Q: What surface does the nanobody cover on this target, a GIN domain-containing protein from Flavobacteriaceae?

A: A patch of loops and neighbouring strands, rich in glutamate and dotted with glycine and threonine. All the structures and binding outcomes here are computed, and none has been tested by experiment.

Q: The target sequence is: MRSLNQEKDPEIYTNGDFKLHLVSERIRVTADNYSNFYLEGETGYLNLYIAAGDSRIEADKMRAGTVEIQHRGTNKLFVNPQEVLKGEIRSTGDVISINRPATVDIETFYTGRLYFQAP

The starting nanobody is: QVQLVESGGGLVQAGGSLRLSCAASGSISSFNFMGWYRQAPGKQRELVATISSAGGTNYADSVKGRFTISRDNAKNTVYLQMNSLKPEDTAVYYCRHWMLIRGRPVVYWGQGTQVTVSS

Predicted complex (target, then binder):
């Protein structure tokens, strides 16, 4: 587990299993290989880059104003956007958003799909 | 189009207390962060404390246990209670307001207030 400097916006690079609770204006996550990553708390802007691989990212307990994703992986990505969900689903991995924000701008390039859980 | 009005700085002896206030006016979104940064001579500006509109807080390690951030959402005002002040707390303290406008972050800064802690 990496110790994060809470005096700056966190940038998280993970290729392992992590559970983090964060309150920050901006968070960036880059996930690689086989990551089981659990993110909770509150942020204004959440950038998620999921590299090719089988990483599973659960950020459904992270209340995020804007969520921007690049999902190149094969596993599921869970998110909790409050105002905007945008980005790309480029491989087979699905994205599950636990709510439906006012703005959704997601482009799909292969078989992965965006799903919304009921209200 | 947010205006920030800071108050409460000044000169205090080590071990003393000060309370900073920052009132925000204008078009303020419901999803926001307010906080305090400081800059000592010859050093980079650093986070002191931040508080989300939902009340989540984050503190720099150097001030934990001594400083308390709070907010009054009805007045759009953030407070920093600074106890057990040390000479190393001497700095210009800046109010910061972070919010989303149409999904994009917008940041406003106050002009700063001087805090001087004499030994």
């Amino acid at each position: 587990m990496r110790s994060l400097n809470q005096e700056k916006d966190p940038e998280i690079y993970t290729n392992g299993d992590f559970k983090l609770h964060l309150v920050s204006e901006r968070i960036r996550v880059t996930a690689d290989n086989y990551s089981n990553f659990y993110l909770e708390g509150e942020t204004g802007y959440l950038n998620l880059y999921i590299a090719a691989g089988d990483s599973r990212i659960e950020a459904d307990k992270m209340r995020a104003g804007t969520v921007e994703i690049q999902h190149r992986g094969t596993n599921k990505l869970f998110v909790n956007p409050q105002e905007v969900l945008k980005g790309e689903i480029r491989s087979t991995g699905d994205v599950i958003s636990i709510n439906r924000p006012a703005t959704v701008d997601i482009e799909t390039f292969y078989t992965g799909r965006l799903y919304f859980q009921a209200p | 189009q947010v205006q920030l009005v800071e108050s409460g700085g000044g000169l205090v002896q080590a071990g003393g207390s000060l309370r900073l206030s920052c009132a925000a006016s204008g078009s303020i979104s419901s999803f926001n962060f307010m906080g305090w940064y400081r800059q000592a001579p010859g050093k980079q500006r650093e986070l002191v404390a931040t508080i989300s509109s939902a009340g989540g807080t984050n503190y720099a390690d150097s001030v934990k246990g001594r400083f308390t951030i709070s907010r009054d959402n009805a007045k759009n005002t953030v407070y920093l209670q600074m106890n057990s002040l040390k000479p190393e707390d001497t700095a210009v303290y800046y109010c910061r307001h972070w919010m989303l406008i149409r999904g994009r972050p917008v940041v406003y800064w106050g002009q700063g207030t001087q805090v001087t802690v004499s030994s």

Numbering runs sequentially along each chain, with no antibody scheme. How do the two meet?

A: In the binder's CDR1, Phe31 spreads across the target's Glu42 to Gly44, Ala64, Gly65 and Gln82, while Phe33 rests on Ser24, Glu25, Glu42 and Thr43. In CDR2, Ser52 hydrogen-bonds to the target's Glu42. In CDR3, Arg96 forms a salt bridge with the target's Glu25, Trp98 lies against Glu25 and Gly44, Leu100 meets Gly65 and Glu83, and the Gly103 backbone bonds to Thr66. Each design swaps binder residues in the parent, meaning the best design so far.

Q: Is the F31W+S52D design predicted to be a stronger binder than the parent, or a weaker one?

A: A far weaker one, with no reliable placement on the target. Tryptophan may be too large for the space Phe31 fills, and aspartate puts a negative charge where Ser52 bonded to the target's Glu42. Either swap could be responsible.

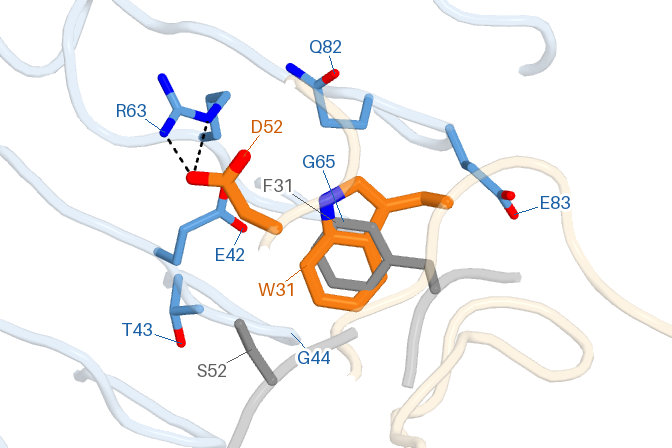
F31W+S52D near the target's Glu42, Gly65 and Gln82, with old side chains gray, new ones orange and target residues blue. Throughout, dashed lines are the polar contacts of just the one model drawn; the discussion ignores those that don't recur across predictions.

Q: Does T50N undermine what the parent does well?

A: No, it is predicted to keep pace. Thr50 in CDR2 only grazes the target's Glu25, and asparagine only grazes Glu25 and Val23. Exchanging small polar residues probably matters little with so faint a contact. The parent stays.

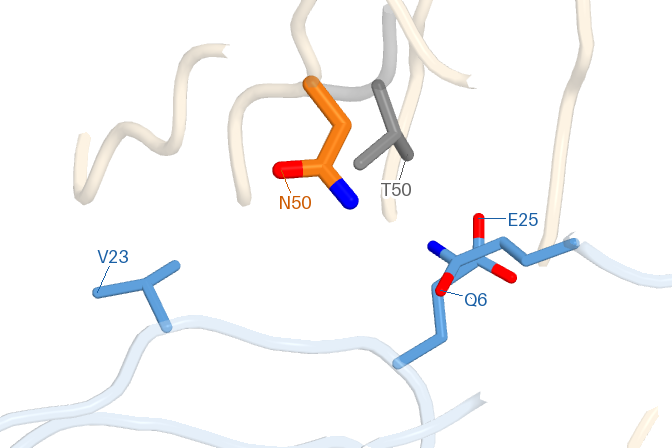
T50N beside the target's Gln6, Val23 and Glu25.

Q: Is L100V+G103R an upgrade for binding?

A: No, it's a predicted downgrade. The shorter valine gives up Leu100's contact with the target's Gly65 and Glu83, and just brushes Thr66. Arginine reaches the target's Thr103, but Gly103's backbone bond to Thr66 is gone. The binder's Phe33 and Trp98 pick up the target's Gly44 and Tyr45 respectively, apparently too little to compensate.

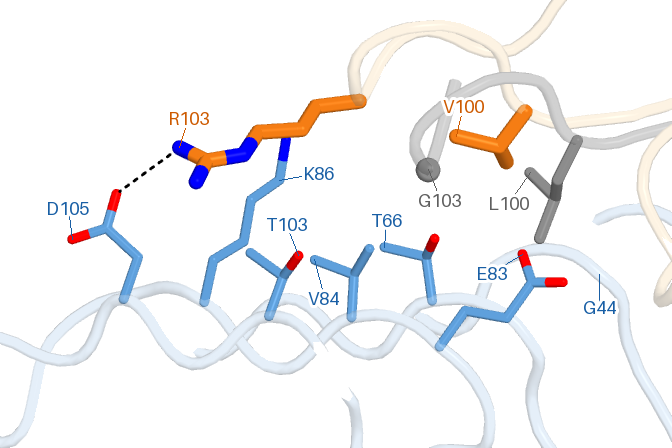
L100V+G103R with the target's Thr66, Glu83 and Thr103.

Q: Does R96L sacrifice binding strength?

A: Yes, a great deal of predicted strength, and the binder finds no dependable position. Leucine cannot replace Arg96's salt bridge to the target's Glu25. Since this swap comes alone, it suggests that the charge pair anchors the interface.

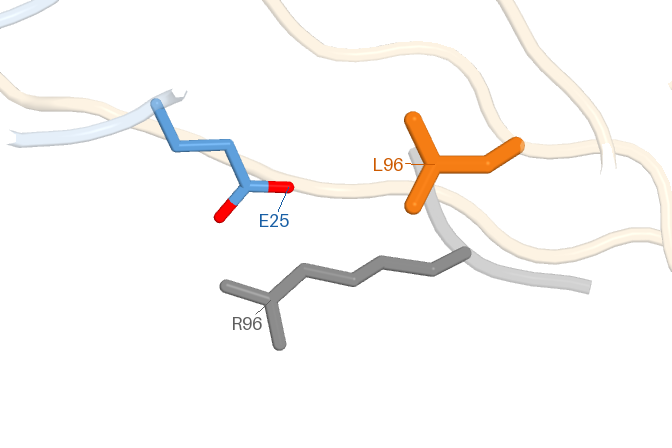
R96L opposite the target's Glu25.

Q: Relative to the parent, is F31I+N58D+V107I a tighter or a looser binder?

A: Tighter, by prediction, and it becomes the parent. Ile31 covers less than phenylalanine did, keeping the target's Glu42, Gly65 and Gln82. Asp58 loses asparagine's contact with the target's Gln6, and position 107 has no lasting contact either way.

The binder also shifts. Its Phe33 leaves the target's Glu42, its Ser53 gains a hydrogen bond there, and its Ser30 bonds to Glu83 through both backbone and side chain. These bonds may explain the gain, though no single swap can take the credit.

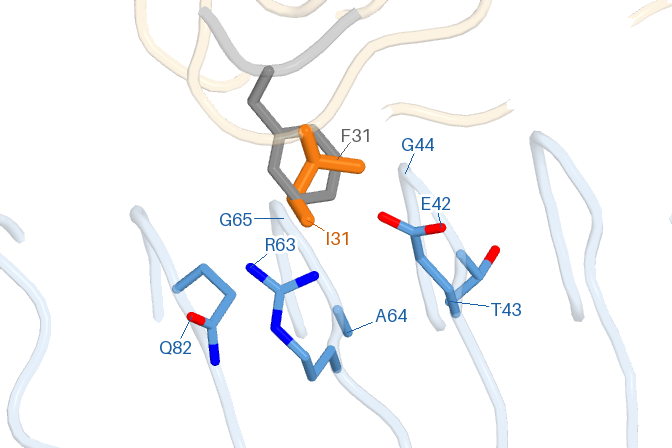
F31I among the target's Glu42, Gly65 and Gln82.

Q: Up, down or flat: predicted binding after F33L+L100D?

A: Far down, with no convincing arrangement of the complex. Leucine lacks the flat ring that Phe33 lays over the target's Ser24, Glu25 and Thr43. Aspartate brings negative charge to where Leu100 touches the target's Glu83. Both are plausible causes.

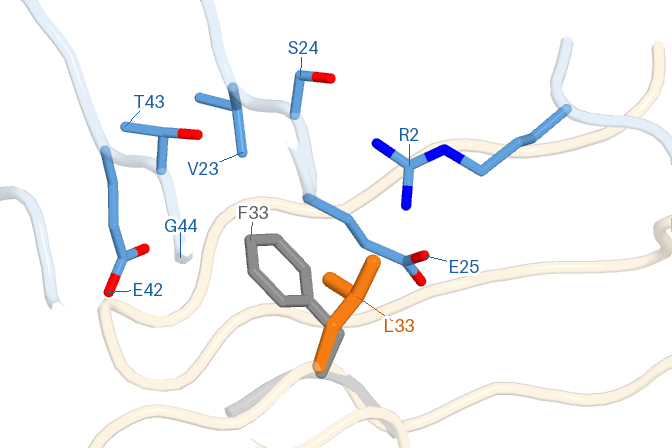
F33L, overlaid on the parent's pose, near the target's Ser24, Glu25 and Thr43.

Q: Which better describes F33S: a stronger predicted binder than the parent, or a weaker one?

A: A much weaker one, whose position on the target is uncertain. Serine is far too small to cover the target's Ser24, Glu25 and Thr43. Even these polar residues offer carbon atoms for a ring to rest on, and that contact appears essential.

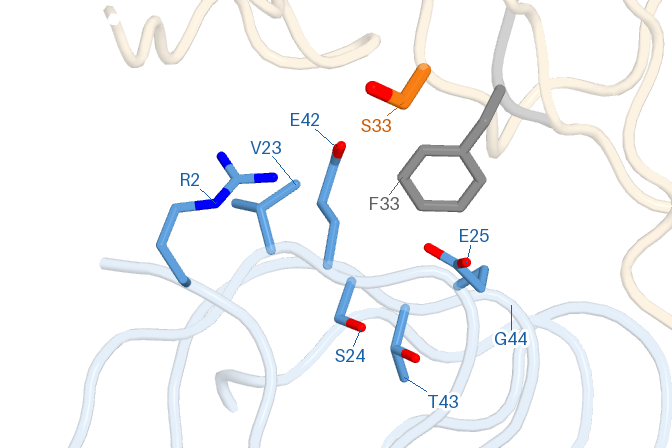
F33S with the target's Ser24, Glu25 and Thr43.

Q: Does S30A+L100K undermine the parent's hold on the target?

A: Yes, it is predicted to undermine it badly, leaving no trustworthy binding mode. Alanine removes the hydroxyl that Ser30 offers the target's Glu83. Lysine might seem suited to that glutamate, but it replaces Leu100's nonpolar contact there and at Gly65 with a flexible, charged chain. The two effects cannot be separated.

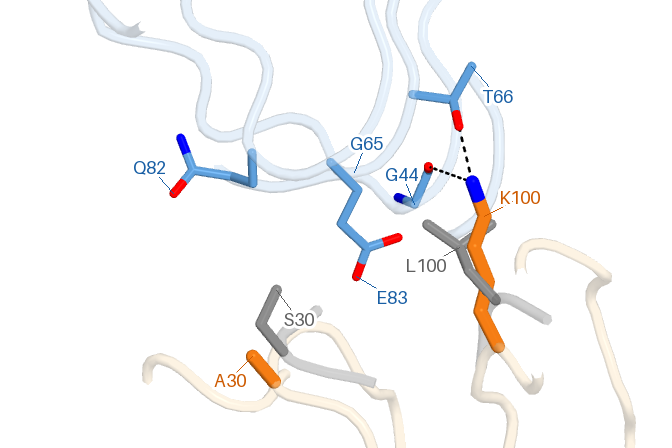
S30A+L100K around the target's Gly65, Gln82 and Glu83.

Q: Is G56A an upgrade over the parent?

A: Yes, it's a predicted upgrade, and it becomes the parent. Gly56 in CDR2 has no persistent contact, whereas alanine's methyl group settles against the target's Val23. This small hydrophobic match probably supplies the gain, even though the binder's Ile31 slips away from the target's Glu42.

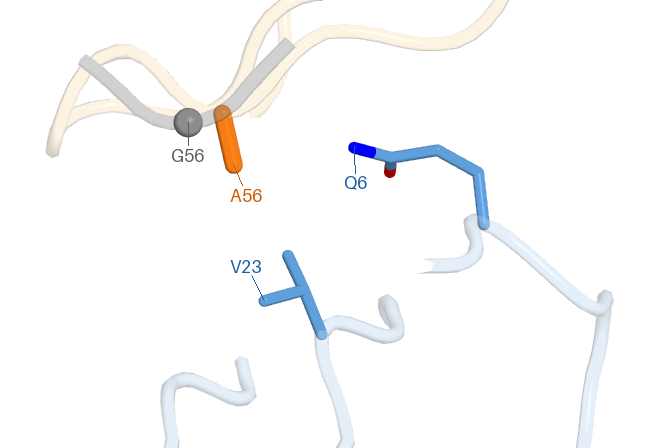
G56A near the target's Val23 and Gln6.

Q: Does F33Y cost binding strength?

A: Yes, predicted strength falls sharply. Tyrosine keeps Phe33's contacts with the target's Ser24, Glu25 and Thr43, and adds hydrogen bonds to the backbone of Ser24 and Gly44, so the contacts don't explain the loss. Burying a hydroxyl may cost more than those bonds return.

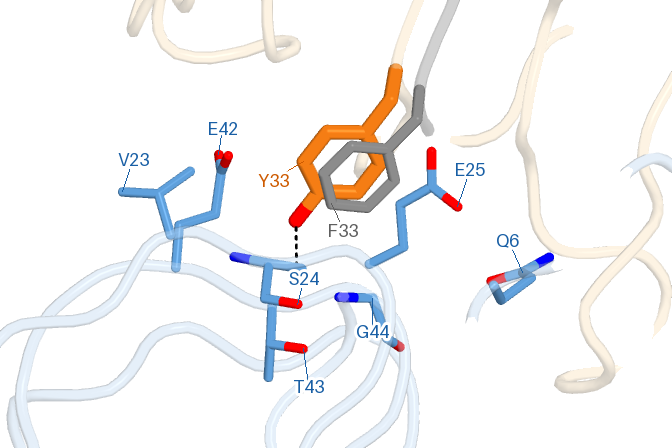
F33Y among the target's Ser24, Glu25, Thr43 and Gly44.

Q: Is I31F expected to bind more tightly or more loosely than the parent?

A: More loosely. Ile31 touches the target's Gly44, Gly65 and Gln82. The restored phenylalanine adds Glu42, Thr43, Arg63 and Ala64, plus a backbone bond to Glu83. Meanwhile the binder's Ser53 trades its side-chain bond to Glu42 for a backbone one, so the ring may disturb the neighbouring fit. This isolated reversal supports isoleucine here, despite its smaller footprint.

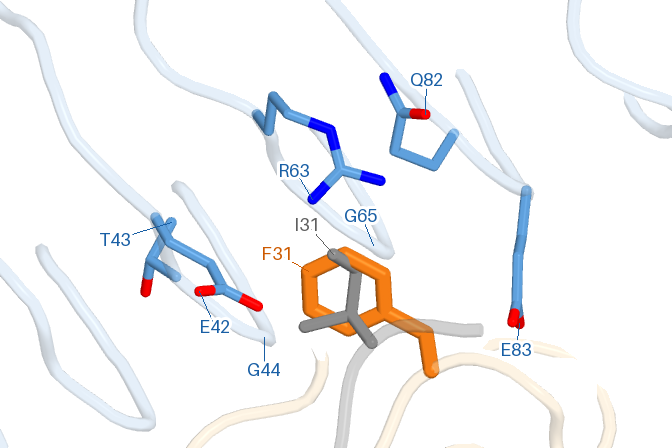
I31F with the target's Glu42, Arg63, Gly65 and Glu83.

Q: Up, down or flat: modelled binding after F33G+R96N?

A: Steeply down, with no settled placement. Glycine removes the ring over the target's Ser24, Glu25 and Thr43, and neutral asparagine cannot form a salt bridge to Glu25. The result agrees with the single swaps at both positions.

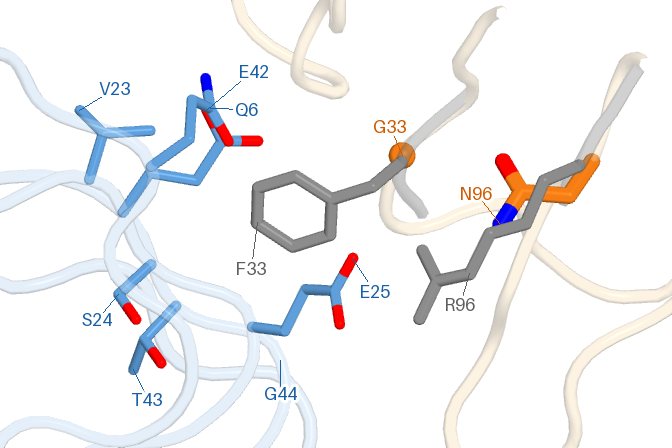
F33G+R96N, overlaid on the parent's pose, by the target's Ser24, Glu25 and Thr43.

Q: Is S30R+W98L+P105Y a stronger predicted binder, or a weaker one?

A: A far weaker one, without a credible docked position. Arginine replaces the compact serine bonded to the target's Glu83. Leucine removes Trp98's ring from Glu25 and Gly44, along with its hydrogen bond to Glu25. Tyrosine replaces the rigid Pro105, which in this parent rests on the target's Arg26 and Tyr45. Any of these could matter.

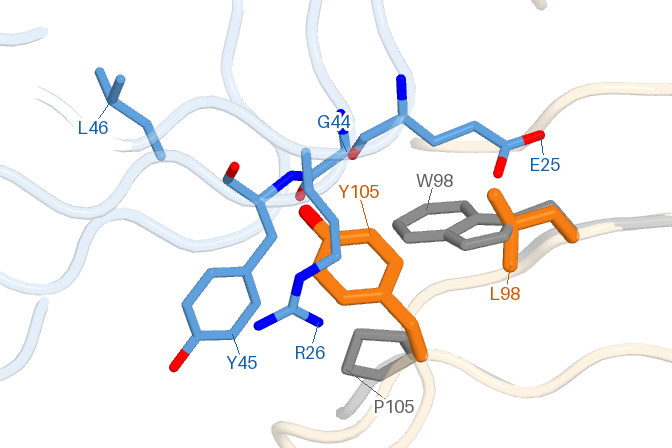
W98L+P105Y, overlaid on the parent's pose, near the target's Glu25, Arg26 and Tyr45.

Q: Does A54G+W98F undermine what the parent already does well?

A: No, it is predicted to build on it, and both swaps carry forward into a new parent. Gly54 keeps alanine's backbone bond to the target's Glu42. Phe98 still lies against Glu25 and Gly44, though it loses tryptophan's hydrogen bond to Glu25, which seems dispensable. The contacts show no clear source for the gain; a smaller ring or a freer CDR2 backbone might ease the fit.

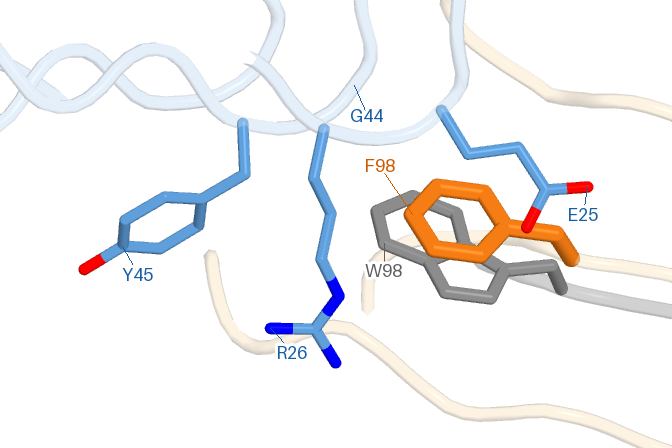
W98F beside the target's Glu25, Gly44 and Tyr45.

Q: Is M99L an upgrade for predicted binding?

A: No, it's a sideways move, so the parent stays. Although position 99 lies between two contacting CDR3 residues, neither methionine nor leucine there keeps in touch with the target. That probably explains the indifference.

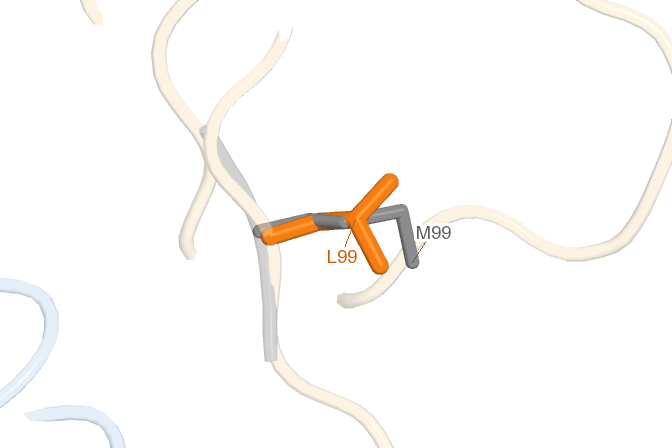
M99L, with no target residue close enough to be drawn.

Q: Does S52Y+G103R+I107S sacrifice strength?

A: Yes, predicted strength drops heavily, and the complex has no well-defined arrangement. Tyrosine puts a bulky ring where Ser52 bonds to the target's Glu42. Arginine again replaces the glycine whose backbone bonds to Thr66. Ile107 has no regular target contact to lose, so the other swaps are likelier causes, though none is isolated.

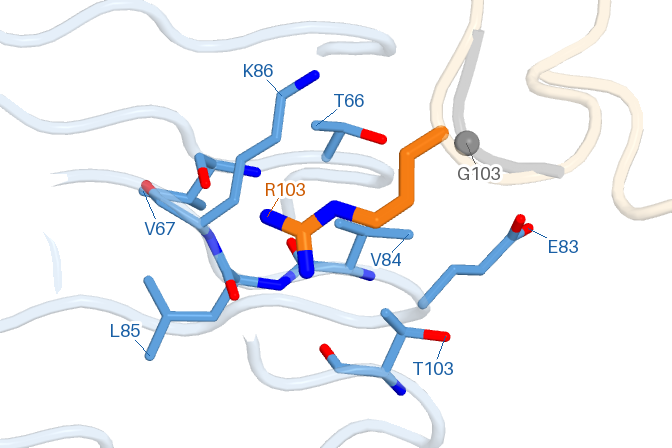
G103R, overlaid on the parent's pose, near the target's Thr66, Glu83 and Val84.

Q: Relative to the parent, is I31F+L100I tighter or looser?

A: Much looser, as modelled. Phe31 again spreads widely and bonds through its backbone to the target's Glu83. Ile100 abandons leucine's place on Gly65 and Glu83 for Gly44 and Tyr45. The binder's Ser53 loses its bond to the target's Glu42, Phe98 leaves Gly44, and Phe33 exchanges Val23 for Glu42. I31F alone cost less in an earlier parent, so isoleucine's branching near the backbone may add a penalty at 100.

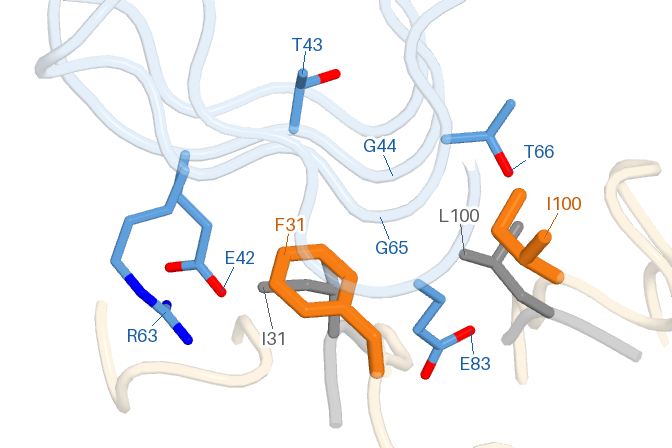
I31F+L100I with the target's Gly44, Gly65 and Glu83.

Q: Up, down or flat: expected binding after S29K+G54T+R96M?

A: Far down, with no reliable fit to the target. Methionine is long like Arg96 but has no charge to pair with the target's Glu25, which echoes R96L and may suffice as an explanation. Threonine could also hinder Gly54's backbone bond to Glu42, while lysine replaces a serine that only skims Glu83.

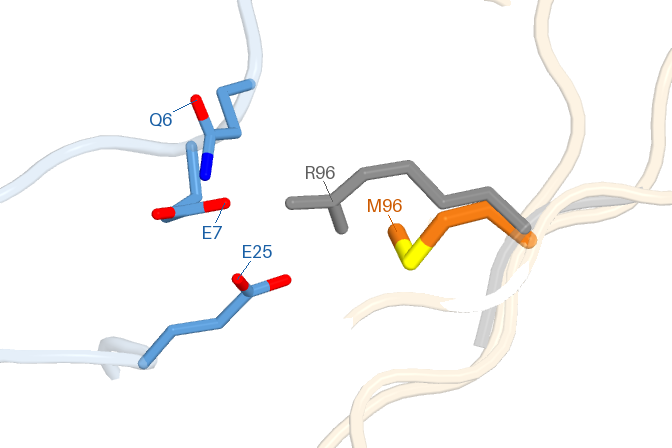
R96M, overlaid on the parent's pose, near the target's Glu25, Gln6 and Glu7.

Q: Which design comes out best overall?

A: The one carrying F31I+A54G+G56A+N58D+W98F+V107I. It is predicted to bind far better than the starting nanobody, and its interface is modelled with confidence.

Its sequence is: QVQLVESGGGLVQAGGSLRLSCAASGSISSINFMGWYRQAPGKQRELVATISSGGATDYADSVKGRFTISRDNAKNTVYLQMNSLKPEDTAVYYCRHFMLIRGRPVIYWGQGTQVTVSS

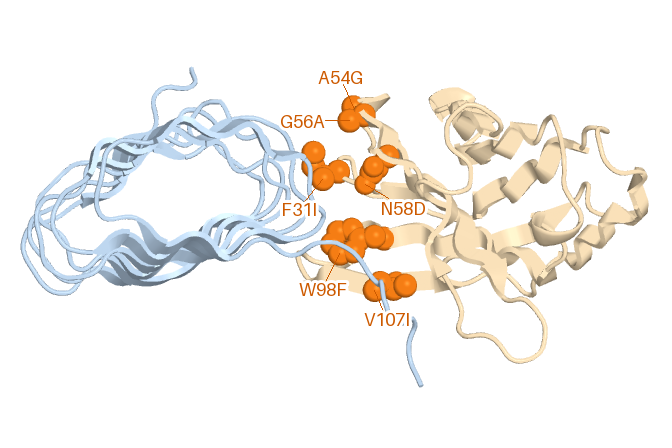
The final complex, with the target pale blue, the binder pale orange and side chains that differ from the start as orange spheres.

Q: What does this target want from a binder?

A: The predictions favor arginine at binder position 96, paired with the target's Glu25, and phenylalanine at 33, covering Val23 to Glu25 and Thr43. Single swaps at either position are very costly, even to tyrosine at 33. They also favor isoleucine over phenylalanine at 31, against the target's Gly65 and Gln82, and alanine over glycine at 56, against Val23.

The target's other glutamates appear to suit small hydrogen-bonding partners: the binder's Ser30 for Glu83, and Ser52, Ser53 and the Gly54 backbone for Glu42. In CDR3, the best design has an aromatic ring at 98, leucine at 100, glycine at 103 bonding to the target's Thr66, and proline at 105 against Arg26 and Tyr45. Evidence for these residues comes from combined swaps, so it is less certain.

The predictions argue against removing Arg96's charge, and more tentatively against bulk at 52 or 103 and charge at 100. An acidic surface does not guarantee that added lysine or arginine helps, and a side chain that touches more of the target does not always fit it better.